The binder covers a surface near the C-terminus of a thioredoxin from Sporolactobacillus, where a strand leads through a short loop into a helix rich in acidic side chains. The binder is a nanobody (VHH), numbered sequentially along its chain. Structures and effects on binding alike are a model's predictions, presumably reasonable but not measured.

Target sequence: MKAIESVEEFQKVISGPKTVIIKFETTWCPDCKRLNMYVDDIVKDFKFEWFSADRDKFPDLGKDYQVLGIPSLLAFKNGKKTAHLRADDQSPEEIRDYLKTIDA

Starting nanobody: EVQLVESGGGLVQAGGSLGLSCSASGLTISTARMGWYRQAPGKQREFVARILITGSIYYADTVKGRFTISRDNAKNTVYLQMNSLKPEDTAVYYCSSEDILGNEYWGQGTLVTVSS

Co-folded model of the target and the binder:
């Protein structure tokens, strides 16, 4: 999963016509480490583009999109947030059910 | 304005049953992830049950087989049927919602006391 390296890159990747999933996380977060143990299997099952964003590196992005917990999975299409899941207490099955509600 | 109002709490003997309701206004419950959480005195709030937009249902291990979450979209109301109650189930029970855009709303809670 490619990490977002700048705010400009973030704006570019969310602006496209296809849905992008942004995984907001930090490197120290235990819940983020737990998600990362199985997230690759989930990614393979869906036809989204996926990026990660470090909330500590990009605190203004977290604020602007109301990322109050980590990890969080936000969907974007045409520059707009279309879905938002706070994933810290979600099972792999719950995350898959969330992704099923999102249009590609 | 979104409001969630819980009702149905009270005192019940161990082994008994109690039904909780959460009436919603200002949102359509079929478009949100709806849930029940509880907080016992001196403890952190904990997950009890959740019903997703897809209709999928999830329970905490401590309540599986005893509690049932359901919703009535026509009444815009979520329910929690609690059976085989134990003193450990004593807590304030909160209704929660999270819409597809991640906005969270909470009720004020309803107290459930299970006596031995």
């Amino acid at each position: 999963m490619k990490a977002i390296e700048s705010v400009e890159e973030f704006q570019k990747v969310i602006s496209g016509p296809k849905t992008v999933i942004i995984k907001f996380e930090t490197t120290w977060c235990p819940d983020c480490k737990r998600l990362n143990m199985y997230v690759d299997d989930i990614v393979k099952d869906f036809k989204f583009e996926w990026f990660s964003a470090d909330r500590d590196k990009f605190p203004d992005l977290g604020k602007d999109y109301q990322v109050l917990g980590i990890p969080s999975l936000l969907a974007f299409k045409n520059g707009k947030k279309t879905a938002h899941l706070r994933a810290d207490d979600q099972s792999p099955e719950e995350i898959r059910d969330y992704l099923k509600t999102i249009d590609a | 304005e979104v409001q969630l109002v819980e009702s149905g709490g009270g005192l019940v003997q161990a082994g008994g049953s109690l039904g909780l309701s959460c009436s919603a206004s200002g949102l359509t419950i079929s478009t949100a992830r709806m849930g029940w959480y509880r907080q016992a005195p001196g403890k952190q709030r904990e997950f009890v049950a959740r019903i997703l937009i897809t209709g999928s249902i999830y329970y905490a291990d401590t309540v599986k087989g005893r509690f049932t979450i359901s919703r009535d979209n026509a009444k815009n109301t979520v329910y929690l049927q609690m059976n085989s109650l134990k003193p450990e189930d004593t807590a304030v029970y909160y209704c929660s919602s999270e819409d597809i855009l991640g906005n969270e709303y909470w009720g004020q809670g309803t107290l459930v006391t299970v006596s031995s």

In the starting design, CDR2 faces the loop and helix: R50 forms salt bridges with target D89 and E94, while L52, S56 and Y58 gather around target D97. CDR3 residues I100 and L101 follow the target strand from K81 to H84, and R33 of CDR1 meets target H84 and L85.

## Mutant 1

With R50K/E104Q, computed binding goes up relative to the starting design. The shorter lysine keeps the salt bridge to target E94 but loses D89, and Q104 in CDR3 gives up a marginal contact with target R86. Binder I53 and I100 gain packing against target T101 and Y98, respectively, which may explain the improvement. This mutant becomes the current lead.

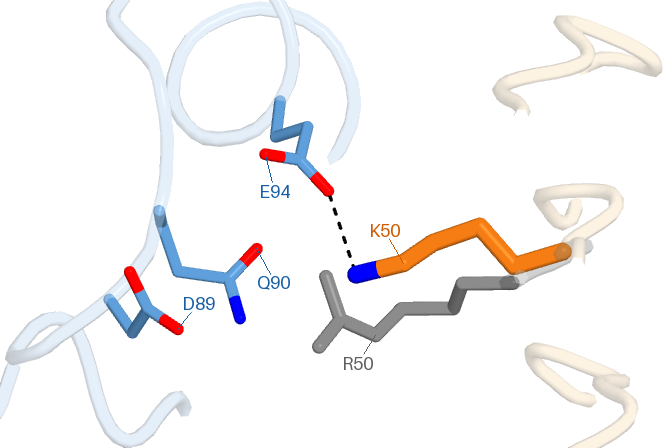
R50K beside target D89, Q90 and E94, with the old side chain gray, the new one orange and target residues blue. Each close-up shows one of several predicted models, with close polar atoms joined by dashes; the description keeps to bonds found in a majority of the models.

## Mutant 2

Predicted affinity falls with R33I/K50R/L52Y. I33 rests against target Y98, R50 regains target D89, and Y52 hydrogen-bonds to target E94. However, the contacts of binder L52 and T54 with target D97 disappear, as does that of I53 with target T101. This looser hold on the helix may outweigh new CDR3 contacts with target R86. The current lead stands.

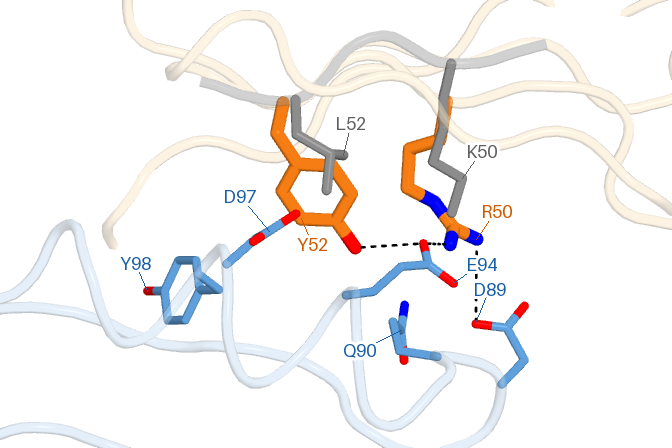
K50R and L52Y with target D89, Q90, E94, D97 and Y98.

## Mutant 3

K50R/S56G is expected to enhance affinity. Arginine's broad guanidinium group bridges target D89 and E94 and hydrogen-bonds to Q90, while framework Y37 also reaches target D89. Position 56 only grazes target D97, before and after. A firmer hold on the loop is a plausible cause, although the substitutions are not separated. Both carry forward in the current lead.

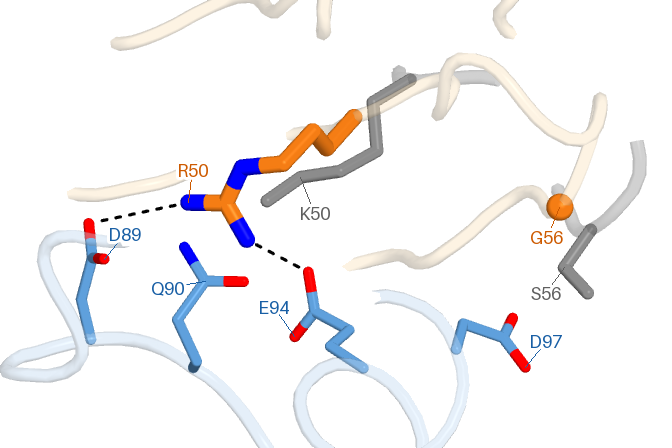
K50R and S56G with target D89, Q90, E94 and D97.

## Mutant 4

Y58N/E98W/L101W sends computed binding sharply down. The model cannot place the nanobody reliably, so only the old contacts offer clues. Y58 lay across target E93 and E94 and hydrogen-bonded to D97, a span asparagine probably cannot cover. The CDR3 tryptophans may also crowd the target strand.

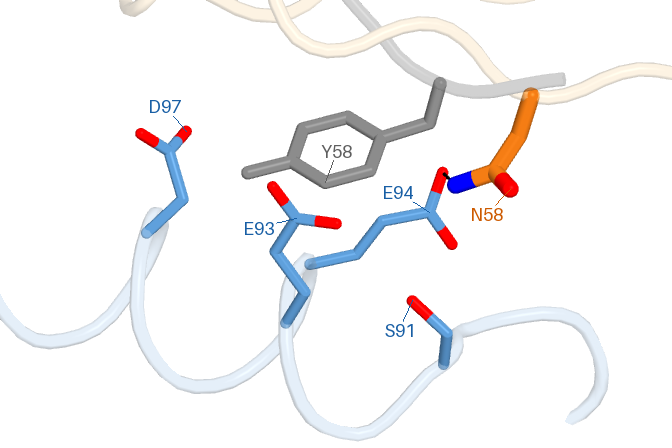
Y58N near target S91, E93, E94 and D97.

## Mutant 5

Y58G/L101F is expected to hurt badly, and yields no dependable complex. Glycine removes the ring that covered the target helix, while phenylalanine replaces the leucine fitted against target K81 and T82. Either change could be responsible.

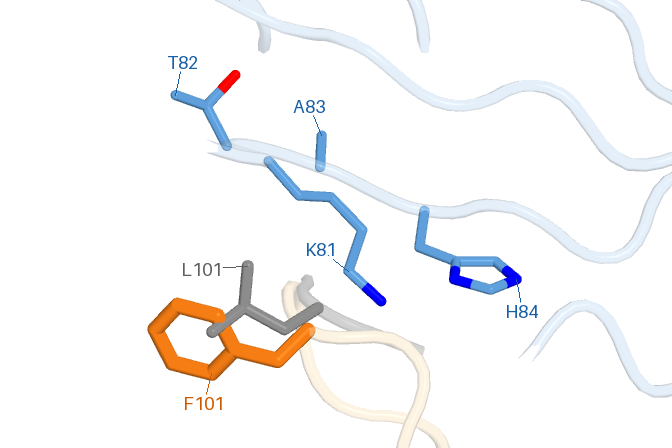
L101F laid onto the earlier design's pose, beside target K81, T82, A83 and H84.

## Mutant 6

Predicted affinity rises greatly with L52Y/E98T/Q104E. Where leucine only lay against target D97, Y52 covers both E94 and D97 and hydrogen-bonds to E94. Its neighbors engage too: I53 meets target T101, T54 hydrogen-bonds to target D97, and Y58 to the backbone of target E93. The bonds to the target loop from Y37 and from R50 to Q90 are lost, and neither T98 nor E104 touches the target consistently.

A closer fit of CDR2 to the helix probably explains the gain, though T98 may help by removing a negative charge near an acidic surface. L52Y also appeared in mutant 2, so any benefit seems to depend on context. All three substitutions enter the current lead.

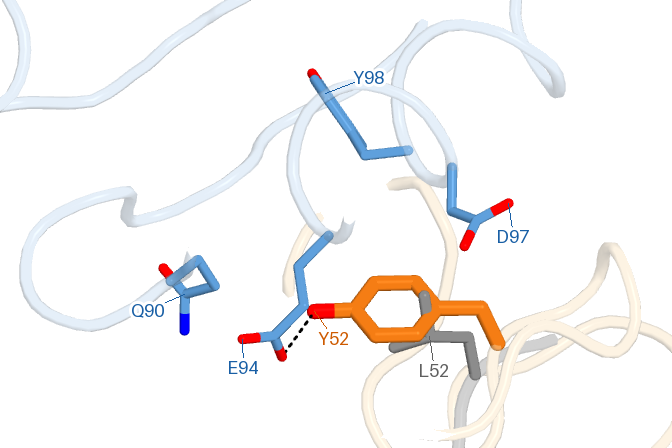
L52Y with target Q90, E94, D97 and Y98.

## Mutant 7

Y58K/L101E is expected to reduce affinity severely, and the binding geometry becomes uncertain. The new charges might seem to complement the target's acidic helix and K81. Yet lysine lacks tyrosine's flat ring, and glutamate is a poor substitute for leucine's nonpolar contact with target K81 and T82.

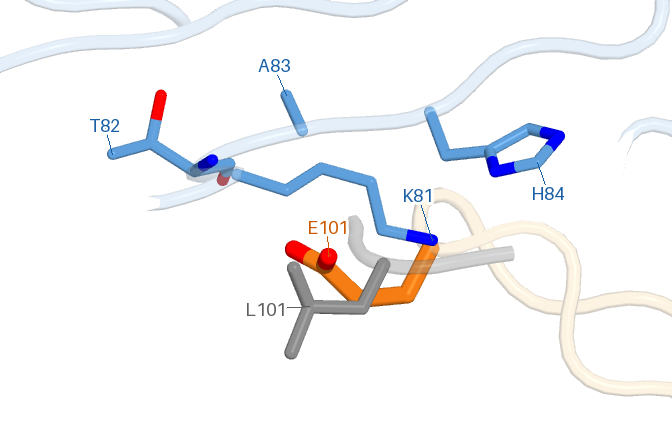
L101E near target K81, T82, A83 and H84.

## Mutant 8

Computed binding goes far down with Y52D/G56S. D52 loses the tyrosine's contacts and puts a negative charge near target D97, which is probably repulsive. S56 hydrogen-bonds to that same aspartate, but binder T54 lets go of it, and I53 leaves target T101.

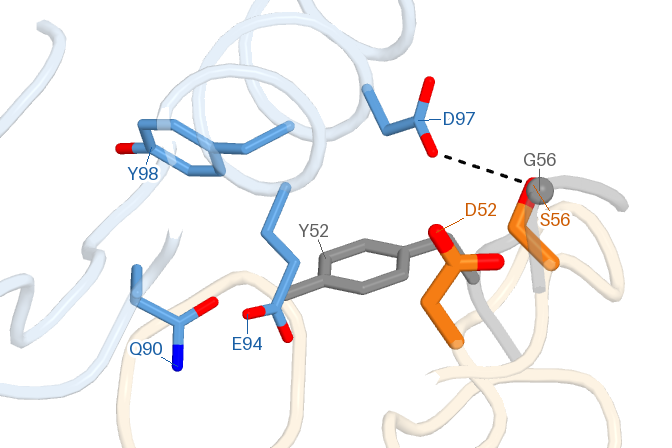
Y52D and G56S with target Q90, E94, D97 and Y98.

## Mutant 9

For I53N/T54L, predicted affinity falls steeply, with no trustworthy placement of the binder. I53 offered a nonpolar surface to target T101, and T54 hydrogen-bonded to target D97 while lying against K100. Reversing this nonpolar and polar pattern presumably suits the helix poorly.

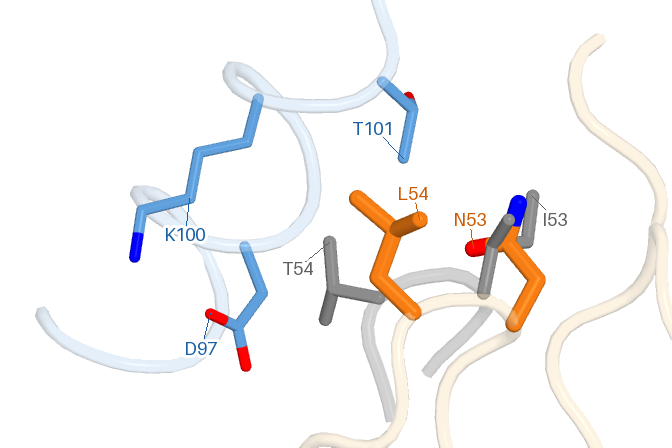
I53N and T54L near target D97, K100 and T101.

## Mutant 10

R33T/G102D is expected to hurt considerably. D102 in CDR3 gains contact with target H84 and a salt bridge to R86, while T33 loses the arginine's faint contacts with target L85 and Q90. Binder I100 shifts from target Y98 to T101. That shift may matter, but the contacts do not readily explain so large a loss.

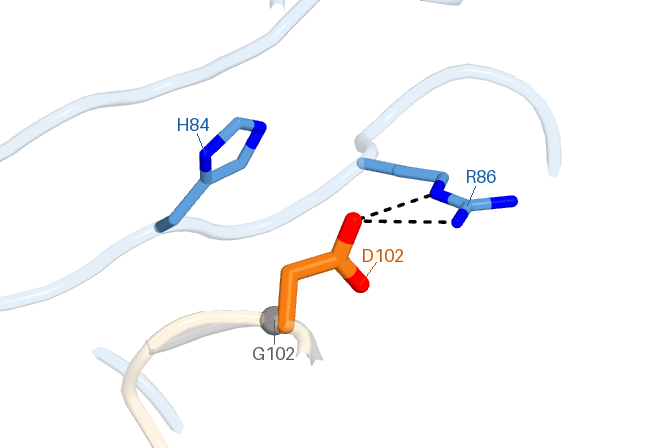
G102D beside target H84 and R86.

## Mutant 11

G56D/Y58R/L101G greatly lowers predicted affinity. The nanobody adopts a different orientation, with D56 against target K44 and R58 unfavorably close to the same positive charge. Losing Y58 from the target helix and L101 from the strand probably undermines the original arrangement.

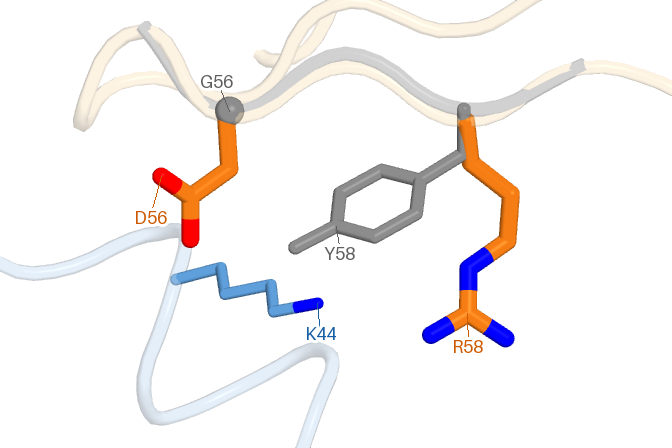
G56D and Y58R near target K44, with the old binder laid onto the new pose.

## Mutant 12

With Y52F/G56S/I100P, computed binding drops markedly. F52 still covers target E94 and D97 but lacks the hydroxyl that bonded to E94. P100 keeps the backbone hydrogen bond with target H84 but loses isoleucine's packing against A83 and Y98. As in mutant 8, S56 bonds to target D97 while T54 releases it. Each change could contribute.

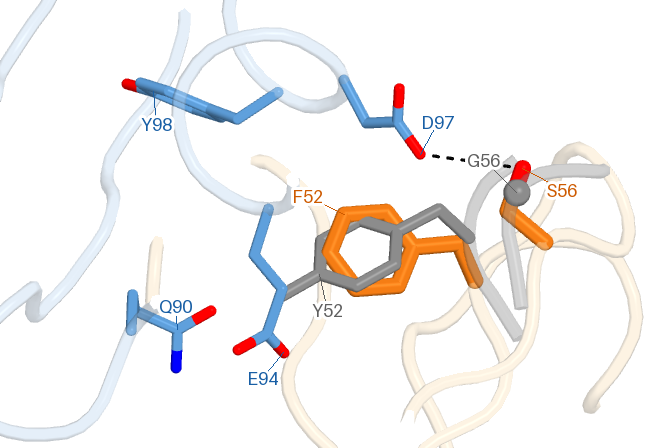
Y52F and G56S with target Q90, E94, D97 and Y98.

## Mutant 13

A large reduction in affinity is expected from Y52H/Y58W/L101W. H52 hydrogen-bonds to target E94 and D97, and W58 still covers the helix, though without tyrosine's hydrogen bonds. W101 trades side-chain packing for a backbone bond to target K81, and binder I100 loses target A83 and Y98. Aromatic rings alone appear insufficient to preserve the fit.

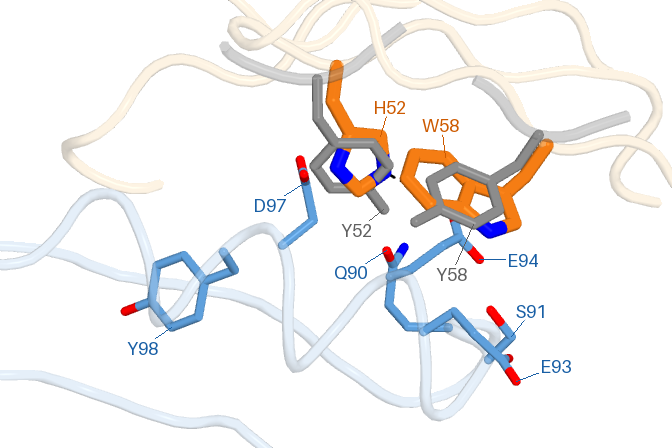
Y52H and Y58W with target Q90, S91, E93, E94, D97 and Y98.

## Mutant 14

Predicted affinity falls heavily with R50L/Y58F/I100E, and no reliable complex emerges. Leucine cannot form the salt bridge to target E94, phenylalanine lacks a hydroxyl for target D97, and glutamate brings charge to the nonpolar site at target A83 and Y98. Their separate costs are unknown.

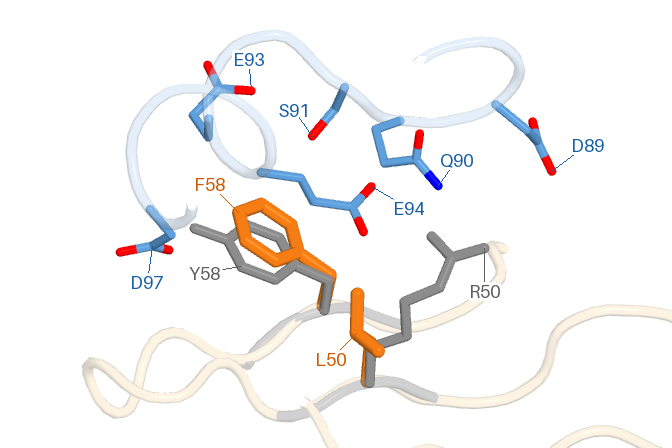
R50L and Y58F laid onto the earlier design's pose, near target D89, Q90, E93, E94 and D97.

## Mutant 15

R50M/I100L is expected to hurt greatly, leaving the binder's position unresolved. Methionine retains some of arginine's length but not its charge, so the pairing with target E94 is the likelier casualty. Leucine's different branching may also fit target A83 and Y98 less well.

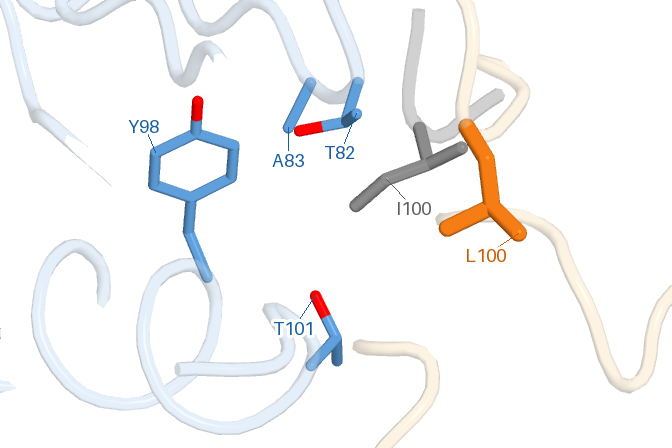
I100L laid onto the earlier design's pose, near target T82, A83, Y98 and T101.

## Mutant 16

Computed binding goes down sharply for R33S/T54G/I100L, again without a credible complex. Serine shortens a side chain that skimmed target L85, and glycine removes the threonine hydroxyl beside target D97. I100L recurs, this time with R50 intact, but still cannot be blamed alone.

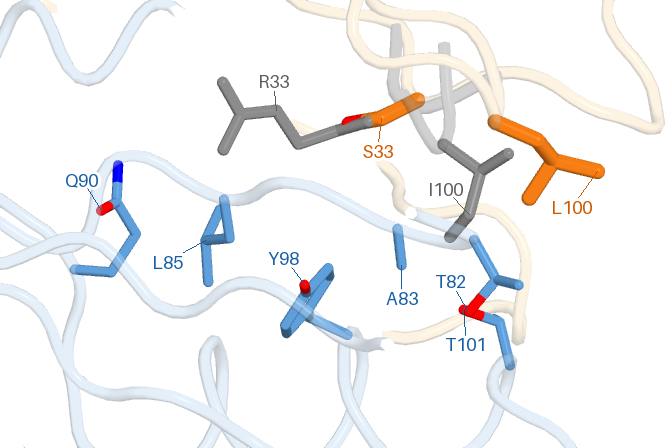
R33S and I100L laid onto the earlier design's pose, near target A83, L85, Q90, Y98 and T101.

## Mutant 17

R33Y/T54N is expected to reduce affinity substantially. Y33 gains packing against target L85 and Y98, and N54 keeps the hydrogen bond to target D97, losing only the contact with K100. These modest changes leave the size of the effect unexplained.

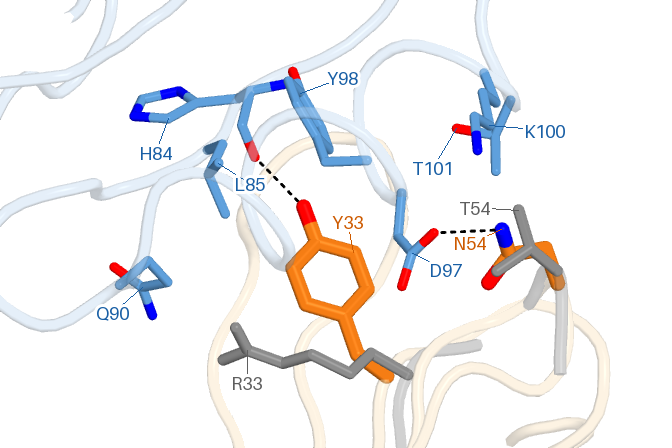
R33Y and T54N with target H84, L85, D97, Y98 and K100.

## Mutant 18

T54G/G56R brings a steep fall in predicted affinity, and the model finds no convincing arrangement. Arginine might in principle pair with target D97, but it adds bulk where there was none, while G54 forfeits the threonine's hold on target D97 and K100.

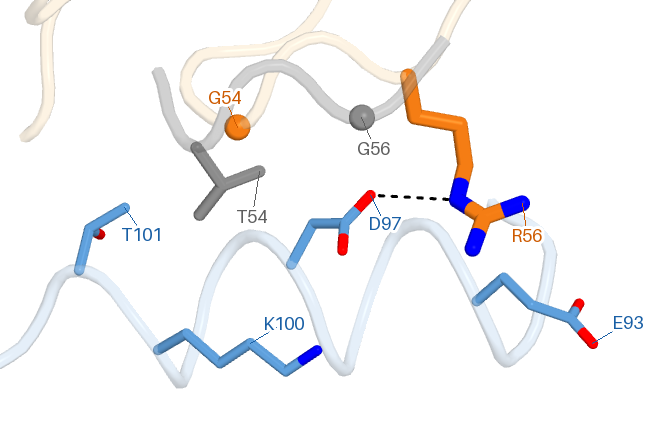
T54G and G56R near target E93, D97, K100 and T101.

## Mutant 19

With I53H/G56N, computed binding goes down by a wide margin. H53 retains contact with target T101, and N56 hydrogen-bonds to target D97, but T54 again loses that aspartate. Together with mutants 8 and 12, this suggests that a polar side chain at 56 competes with T54, although the cost is never isolated.

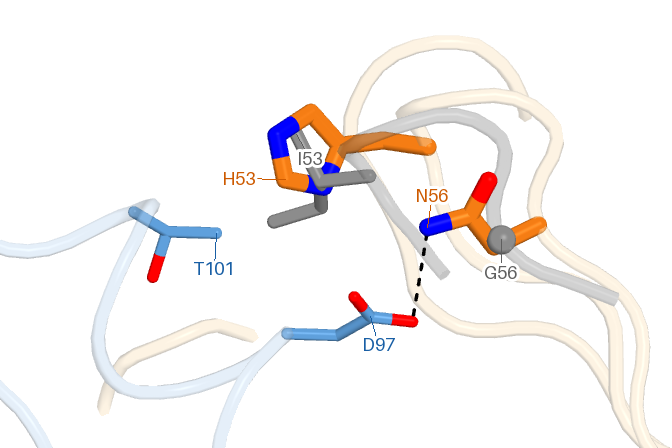
I53H and G56N with target D97 and T101.

## The resulting design

Mutant 6 is the best design overall. It differs from the start by L52Y/S56G/E98T, with a confidently modelled interface and much higher predicted affinity.

Final nanobody: EVQLVESGGGLVQAGGSLGLSCSASGLTISTARMGWYRQAPGKQREFVARIYITGGIYYADTVKGRFTISRDNAKNTVYLQMNSLKPEDTAVYYCSSTDILGNEYWGQGTLVTVSS

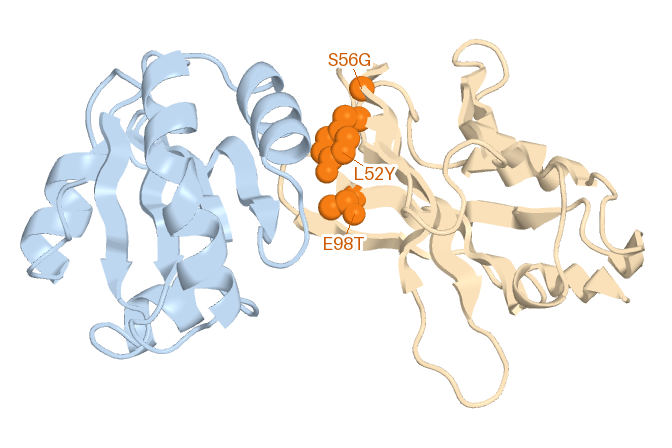
The final complex, with the target pale blue, the binder pale orange and side chains that differ from the start as orange spheres.

The predictions favor a binder that covers the target's acidic helix with side chains able both to pack and to hydrogen-bond. In CDR2, this means a positive residue at 50 for target E94 (arginine also reaches D89), and tyrosines at 52 and 58 over target E93, E94 and D97. Nonpolar I53 meets target T101, T54 bonds to target D97, and glycine at 56 appears to leave it room. In CDR3, aliphatic I100 and L101 follow the target strand, with I100 contacting target A83 and Y98 and pairing with the H84 backbone.

The predictions disfavor an acid at 52, a neutral residue at 50, added side chains at 56, and replacement of R33, Y58 or the aliphatic CDR3 pair. These preferences are inferred from combined substitutions, but they consistently suggest that a new hydrogen bond or salt bridge is a poor trade for the existing fit along the helix and strand.